The target is a thioredoxin domain-containing protein from Lachnospiraceae.

Target sequence: MKKKVWFGIIAAAMLMACAGCSKKAKSEVVPNDLFANLKTVDFEGNEVTADIFKENDLTVINTWATWCGPCVGEMPELQEVSNELEKEGTKVAIKGLVIEDGDKGIQAGLSEDERKNVQEVLDATKATYQQLLVSEDLTASALSKQAGFPTTYFVDGNGKLVGDPLTGSQDKAGWQKIIEKRLEEVKSEK

Starting binder sequence: MSAEELAKRIAREFIEAFAPPKEVRIEDVKRFLKERDGDGRVTLKAVKLELSRERILRVIRRQ

Folding the sequences together gives this model.
């Protein structure tokens, strides 16, 4: 029968047991409303709220730091994907969320030196998509427990997460495939 | 060796040990720091700032 499969089905059983329940054996679960009440500023100084999500079917929030090599390395390709989405009129926005941690974990805003470093990276990568800053509320959220960089969150028009966060950098083709799949997930909800 | 010089050395050694990864995990940076600074002379923040400097220089000067 499926004796080998039921031992290997711990993952499948967790899927079935977690249908509508997010009680996984994992130490951390990212709530789907992590960004639903977003209220922050962007790197340009503009106030940003969760209303930005209503403008698109999908918003890609890419977390990064200047000290994170793979984060910086993928930003030119994220910019290329952003340009293609805009050119095609696809209702998907890519946004950065820059996180320069201190010794005590994630902190709100950026110091003067950190702002200089962020600006230098944006200049070198030619990234022009909107960059969000960490707000005080986010420092107390599940975002503060993010262990790896980059981690990317996919947010629907109602400010809810679409699928699990993605860890690690991608090349351009990888981003295109991932975004296409997450967008289909949003649109397939009838 | 000053704390600043130690932070710079730790940052350079980290880059050599972990380049090029798809992901940087904070626990790897913390472990690397602890292994090289048992007396706690260097903060995690100081190492991160030196890592940022090295990454920015690489992006600006190469390619």
């Amino acid at each position: 029968m499926k004796k080998k499969v039921w031992f290997g089905i711990i993952a499948a059983a967790m899927l079935m047991a977690c249908a509508g329940c997010s009680k996984k054996a994992k130490s951390e679960v990212v709530p789907n409303d992590l960004f639903a009440n977003l209220k922050t500023v962007d790197f340009e100084g503009n106030e940003v709220t969760a209303d930005i999500f209503k403008e698109n079917d999908l918003t890609v929030i890419n977390t990064w730091a200047t000290w994170c090599g793979p984060c910086v390395g993928e930003m030119p390709e994220l910019q290329e994907v952003s340009n293609e989405l805009e050119k095609e009129g696809t209702k998907v926005a890519i946004k950065g969320l820059v996180i320069e941690d201190g010794d005590k974990g994630i902190q709100a805003g950026l110091s003067e030196d950190e702002r200089k470093n962020v600006q230098e990276v944006l200049d070198a990568t030619k990234a022009t998509y909107q960059q969000l800053l960490v707000s005080e509320d986010l420092t107390a959220s599940a975002l503060s427990k993010q262990a790896g960089f980059p981690t990317t969150y996919f947010v629907d028009g109602n400010g809810k997460l679409v699928g699990d966060p993605l860890t690690g950098s991608q090349d351009k083709a990888g981003w295109q495939k991932i975004i296409e799949k997450r967008l289909e997930e949003v649109k397939s909800e009838k | 060796m000053s704390a600043e010089e130690l932070a710079k050395r730790i940052a350079r050694e980290f880059i050599e040990a972990f380049a090029p990864p798809k992901e940087v995990r904070i626990e790897d940076v913390k472990r690397f720091l602890k292994e090289r600074d048992g007396d706690g002379r260097v903060t995690l923040k100081a190492v991160k700032l030196e890592l940022s400097r090295e990454r920015i220089l690489r992006v600006i000067r190469r390619q």

Every structure and every effect on binding described here is a computer prediction, not a measurement.

Does Leu44→Arg strengthen the binder's hold on the target? No, binding is predicted to get weaker. Leu44, in the binder's third helix, only grazes the target's Asp103. An arginine might seem a natural partner for that acid, yet the variant cannot be placed reliably on the target, so there are no new contacts to explain the loss. The starting design remains the parent, the best design so far and the one we edit.

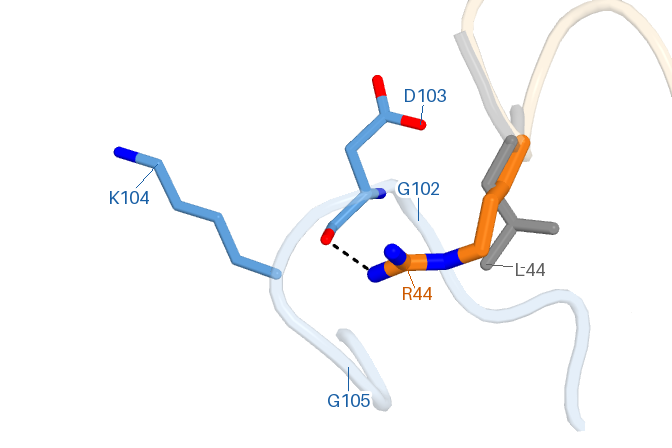
Leu44→Arg near target residues Gly102, Asp103, Lys104 and Gly105, with the old side chain in gray, the new one in orange and the target's residues in blue. Only one of the repeated predictions is pictured each time, with dashes for its possible hydrogen bonds; a bond that most other predictions lack is treated as absent in the text.

What is Ser52→Met likely to do to binding? Likely enhance it, and by a lot. Serine at this third-helix position touches only the target's Thr66. Methionine keeps that contact and reaches Asn117, Glu120 and Val121 on a target helix, while the binder's Ile56 and Ile60 replace its Val59 against the target's Ala124. The long, flexible, nonpolar side chain probably fills space that serine leaves empty. This variant becomes the parent.

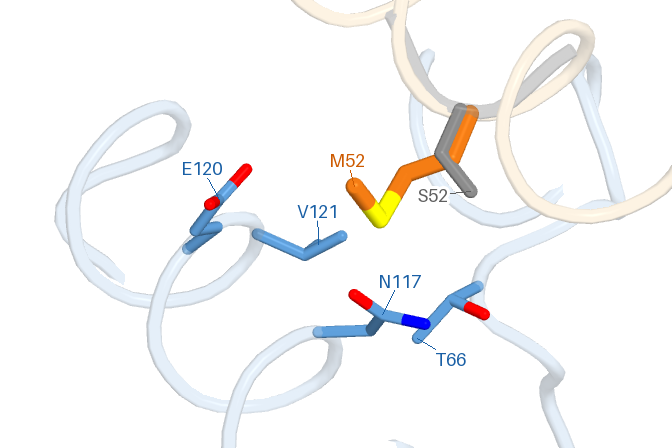
Ser52→Met with target residues Thr66, Asn117, Glu120 and Val121, the old binder laid onto the new pose.

Should we worry that Met52→Ala might wreck binding? Yes, binding is predicted to worsen sharply. Alanine still touches the target's Thr66 and Asn117 but falls short of Glu120 and Val121. Other contacts along the helix go too, including a salt bridge from the binder's Lys45 to the target's Asp113. Alanine is nonpolar and suits a helix, so what it lacks, like serine, is apparently reach. Met52 stays.

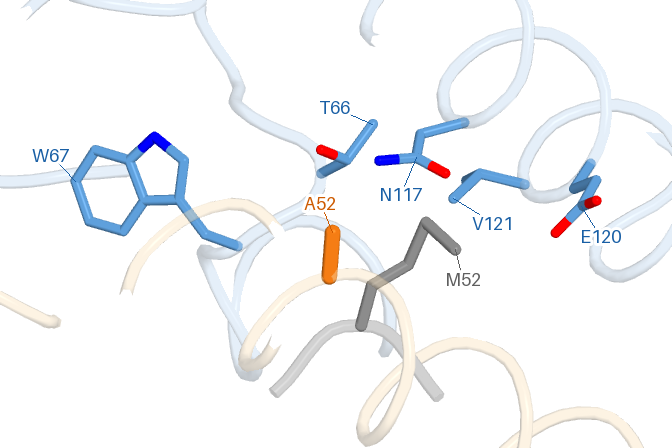
Met52→Ala with target residues Thr66, Trp67, Asn117, Glu120 and Val121.

Does Met52→Arg strengthen binding? No, predicted binding gets much weaker. Arginine reaches the same target residues as methionine, lying against Thr66, Asn117 and Val121, with a hydrogen bond to Asn117 and a salt bridge to Glu120. The binder's Ile60, however, leaves the target's Ala124. Length alone seems insufficient, and the new polar bonds may not repay the cost of pulling a charged group partly out of water. The parent keeps methionine.

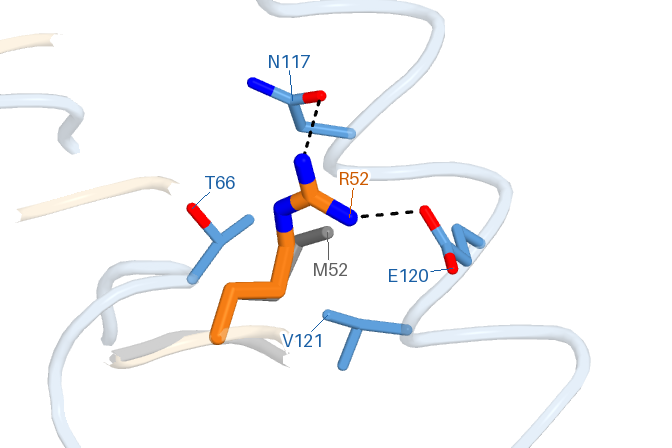
Met52→Arg with target residues Thr66, Asn117, Glu120 and Val121.

What is Glu16→Asp likely to do to binding? Likely nothing. The edit shortens a side chain in the binder's first helix and keeps its negative charge, and neither residue has a lasting contact with the target. Elsewhere, the binder's Lys48 gains a salt bridge to the target's Glu100, while the binder's Arg25 comes near the like charge of the target's Lys26. These effects may offset each other. The parent is unchanged.

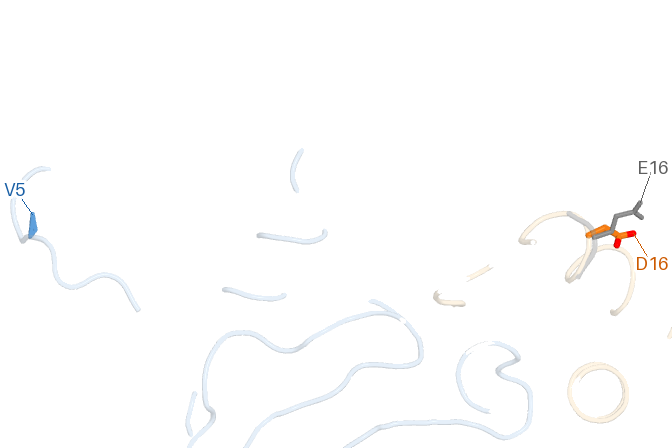
Glu16→Asp with the target's Val5.

Is there reason to fear that Glu16→Ile will spoil binding? Yes, a large loss is predicted, and the variant has no dependable placement on the target. Since Glu16 makes no steady contact, the interface does not explain this. Perhaps a branched, nonpolar residue suits the binder's own helix less well than either acid does. A position can matter without touching the target, and Glu16 is retained.

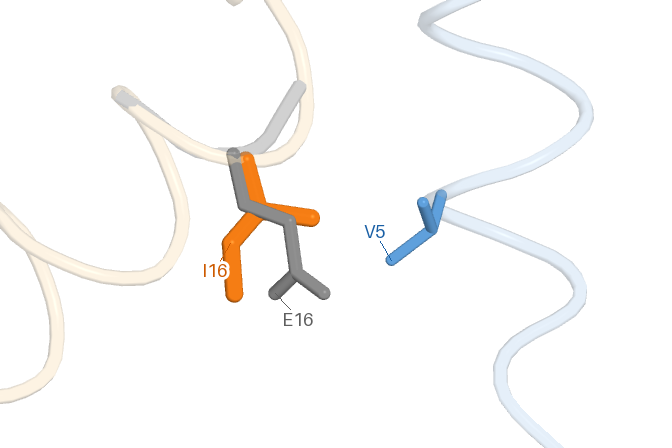
Glu16→Ile with the target's Val5, the variant laid onto the parent's pose.

Does Arg25→Phe tighten binding? No, binding is predicted to be far weaker. Arg25 lies in the loop before the binder's second helix, where it brushes the target's Trp67, Ala147 and Gly148. With phenylalanine, the binder's position becomes uncertain, so we cannot read a cause from the contacts. One possibility is that the ring disturbs a loop whose neighboring Val24 forms a backbone hydrogen bond with the target's Phe149. The edit is dropped.

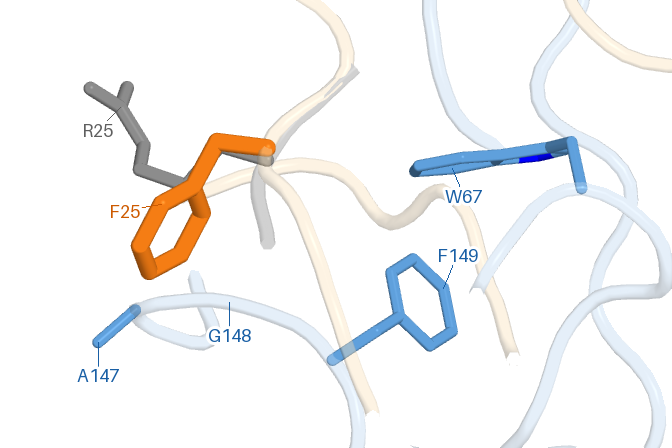
Arg25→Phe with target residues Trp67, Ala147, Gly148 and Phe149, the variant laid onto the parent's pose.

What are Arg25→Phe and Arg36→Tyr likely to do together? Likely diminish binding, and greatly. Arg36, in the binder's second helix, has no regular partner on the target, and Arg25 makes only glancing contact. Again no reliable arrangement of the complex emerges. Phe25 alone gives a similar result, so we can say only that Tyr36 does not rescue it. Neither edit is kept.

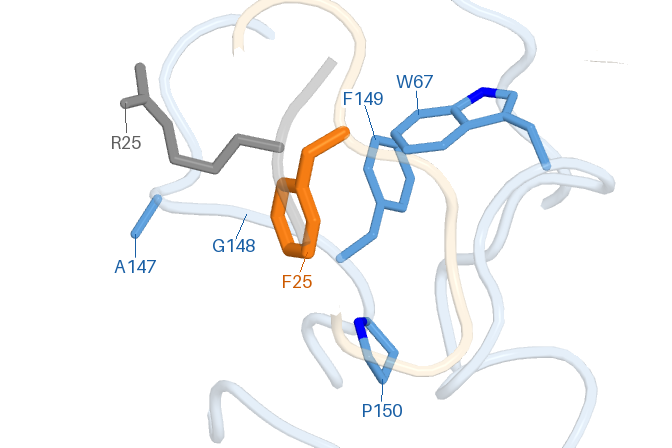
Arg25→Phe with target residues Trp67, Ala147, Gly148, Phe149 and Pro150, the variant laid onto the parent's pose.

Should we worry that Arg36→Glu might wreck binding? No, it is predicted to leave binding about where it is. Where arginine has no lasting contact, glutamate skims the target's Lys2 and Trp6, and the binder's Pro21 comes off the target's Pro70. That a charge reversal matters so little suggests that the sign of the charge here is unimportant. The parent keeps Arg36.

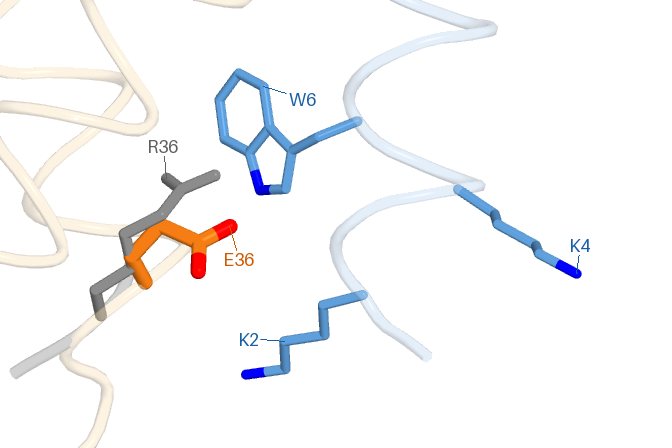
Arg36→Glu with target residues Lys2, Lys4 and Trp6.

Do Arg36→Trp and Leu51→Met together strengthen binding? No, computed binding gets much weaker. Trp36 gains a contact with the target's Trp6, and Met51, in the third helix, rests on the target's Trp67 as leucine does. But the binder shifts, with its Val29 leaving Trp67 and its Ile60 leaving the target's Ala124. The new tryptophan may draw it out of position, or methionine may fit less snugly, and this variant cannot separate the two. Both edits are set aside.

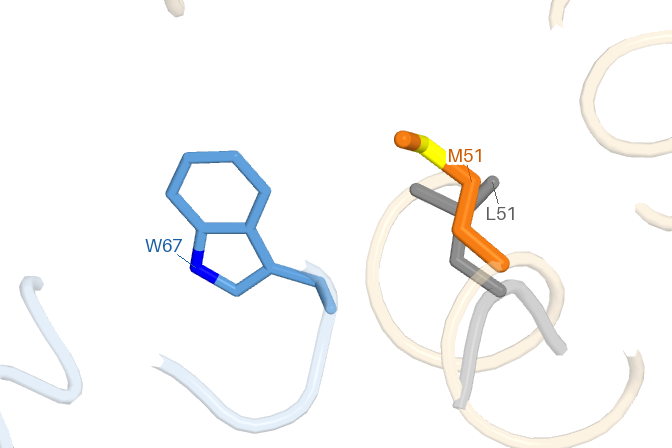
Leu51→Met with the target's Trp67.

What are Arg25→Thr and Arg55→Tyr likely to do to binding? Likely enhance it. Thr25 brushes the same target residues as Arg25. In the third helix, Arg55 lies against the target's Gly69 and Val72 and hydrogen-bonds to the Gly69 backbone. Tyrosine gives up that bond but extends the packing to Gly73, plausibly because glycines leave an open surface on which a flat ring can lie.

The binder's Val59 also meets the target's Val72, and the binder's loop rearranges: Pro20 takes over the contact with the target's Pro70, and Pro21 replaces Lys22 in bonding to the target's Ser169. The clearer local change is at position 55, but neither edit is tested alone, so the credit belongs to the pair. Both pass into the new parent.

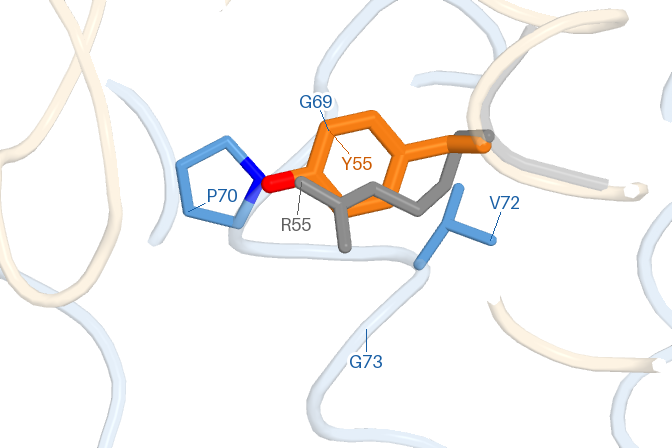
Arg55→Tyr with target residues Gly69, Pro70, Val72 and Gly73.

Should we be concerned that Lys48→Leu might ruin binding? Yes, binding is predicted to worsen greatly. From the third helix, Lys48 rests on the target's Trp67 and hydrogen-bonds to the backbone of its Asp101. Leucine's side chain cannot make that bond, and the binder is modelled in a different position, with Leu48 against the target's Ala13 and Met16. Lysine's charged tip probably helps hold the binder at its site. Lys48 stays.

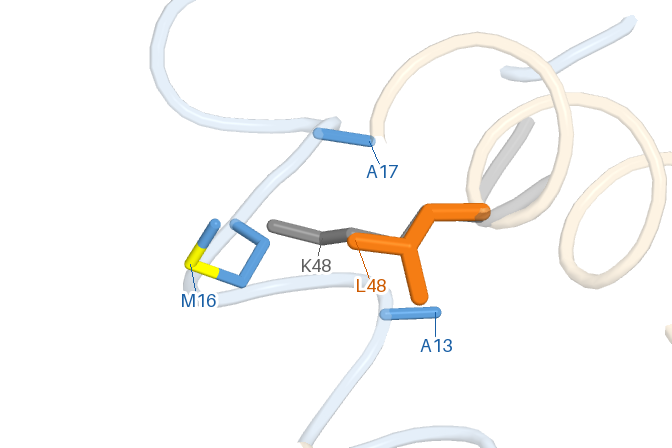
Lys48→Leu with target residues Ala13, Met16 and Ala17, the old binder laid onto the new pose.

Does Leu51→Tyr strengthen binding? No, predicted binding falls steeply. Both side chains sit against the target's Trp67, and the binder's loop reverts, with Pro21 on the target's Pro70 and Lys22 bonded to the target's Ser169. These contacts do not account for so large a loss. Tyrosine may be too bulky or too polar for the space beside Trp67. The parent keeps Leu51.

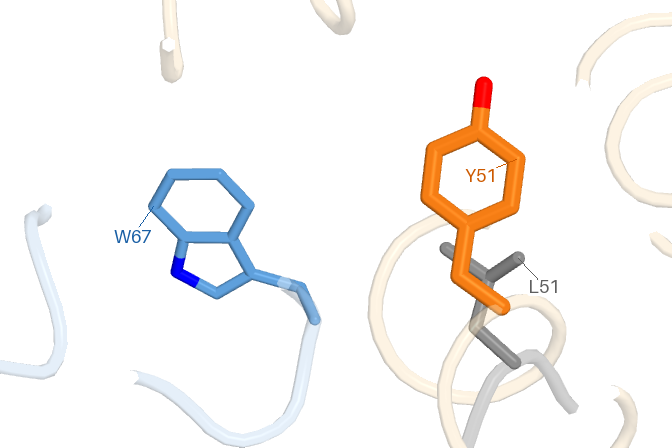
Leu51→Tyr with the target's Trp67.

What is Pro21→Arg likely to do to binding? Likely enhance it. In the binder's loop, Pro21 makes a backbone hydrogen bond to the target's Ser169, whereas arginine merely grazes the target's Pro70. The binder's Lys22 resumes bonding to Ser169, its Ile26 gains the target's Gly102, and its Pro20 leaves Pro70. Removing proline's rigid ring may let the loop settle more comfortably. The Lys22 bonds are no guarantee by themselves, since they also appear with Leu51→Tyr. This variant becomes the parent.

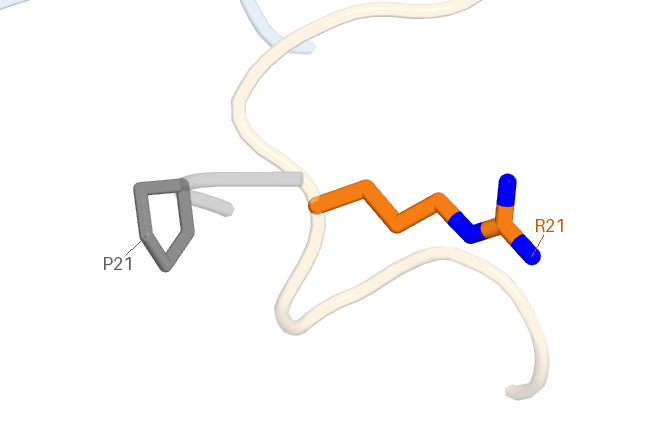
Pro21→Arg, the old binder laid onto the new pose, with no target residue close enough to be drawn.

Should we worry that Lys48→Arg might wreck binding? No, the prediction is for little change. Like lysine in this parent, arginine lies on the target's Trp67 and hydrogen-bonds to the backbone of its Glu100 and Asp101, although the binder's Lys30 loses its packing and salt bridge with the target's Asp103. Set beside leucine, this suggests that position 48 needs a long side chain with a positive, hydrogen-bonding tip. With no clear gain, lysine stays.

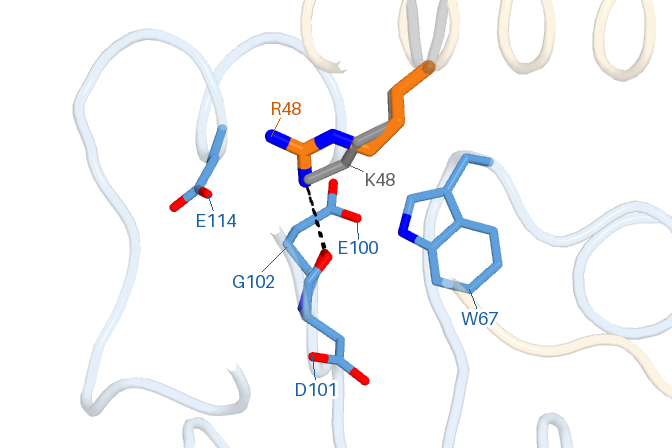
Lys48→Arg with target residues Trp67, Glu100, Asp101, Gly102 and Glu114.

The best design overall carries Pro21→Arg, Arg25→Thr, Ser52→Met and Arg55→Tyr. It is predicted to bind far better than the start, and its interface is modelled with confidence.

Final binder sequence: MSAEELAKRIAREFIEAFAPRKEVTIEDVKRFLKERDGDGRVTLKAVKLELMREYILRVIRRQ

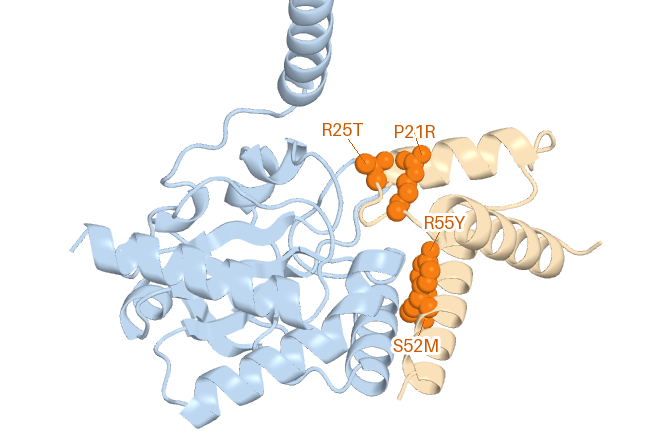
The whole final complex, with the target in pale blue, the binder in pale orange and the side chains that differ from the start as orange spheres.

So what does this target want from a binder? The predictions favor nonpolar cover for the target's Trp67, supplied by the binder's Val24, Ile26, Val29, Leu51, Tyr55 and the stem of Lys48. Along the third helix, they favor lysine or arginine at 48 to bond to the target's backbone, leucine at 51, and a long, uncharged methionine at 52 to reach the target's Asn117 and Val121. Tyrosine at 55 is favored together with threonine at 25, while Ile56, Val59 and Ile60 continue the nonpolar face. The binder's loop holds on through backbone hydrogen bonds, from Lys22 to the target's Ser169 and from Val24 to its Phe149, and does better with arginine than proline at 21.

The predictions disfavor a short side chain or arginine at binder position 52, leucine at 48, tyrosine at 51, and Trp36 combined with Met51. They also warn against Ile16, Phe25 and Arg44, even though the residues these replace make little or no contact with the target.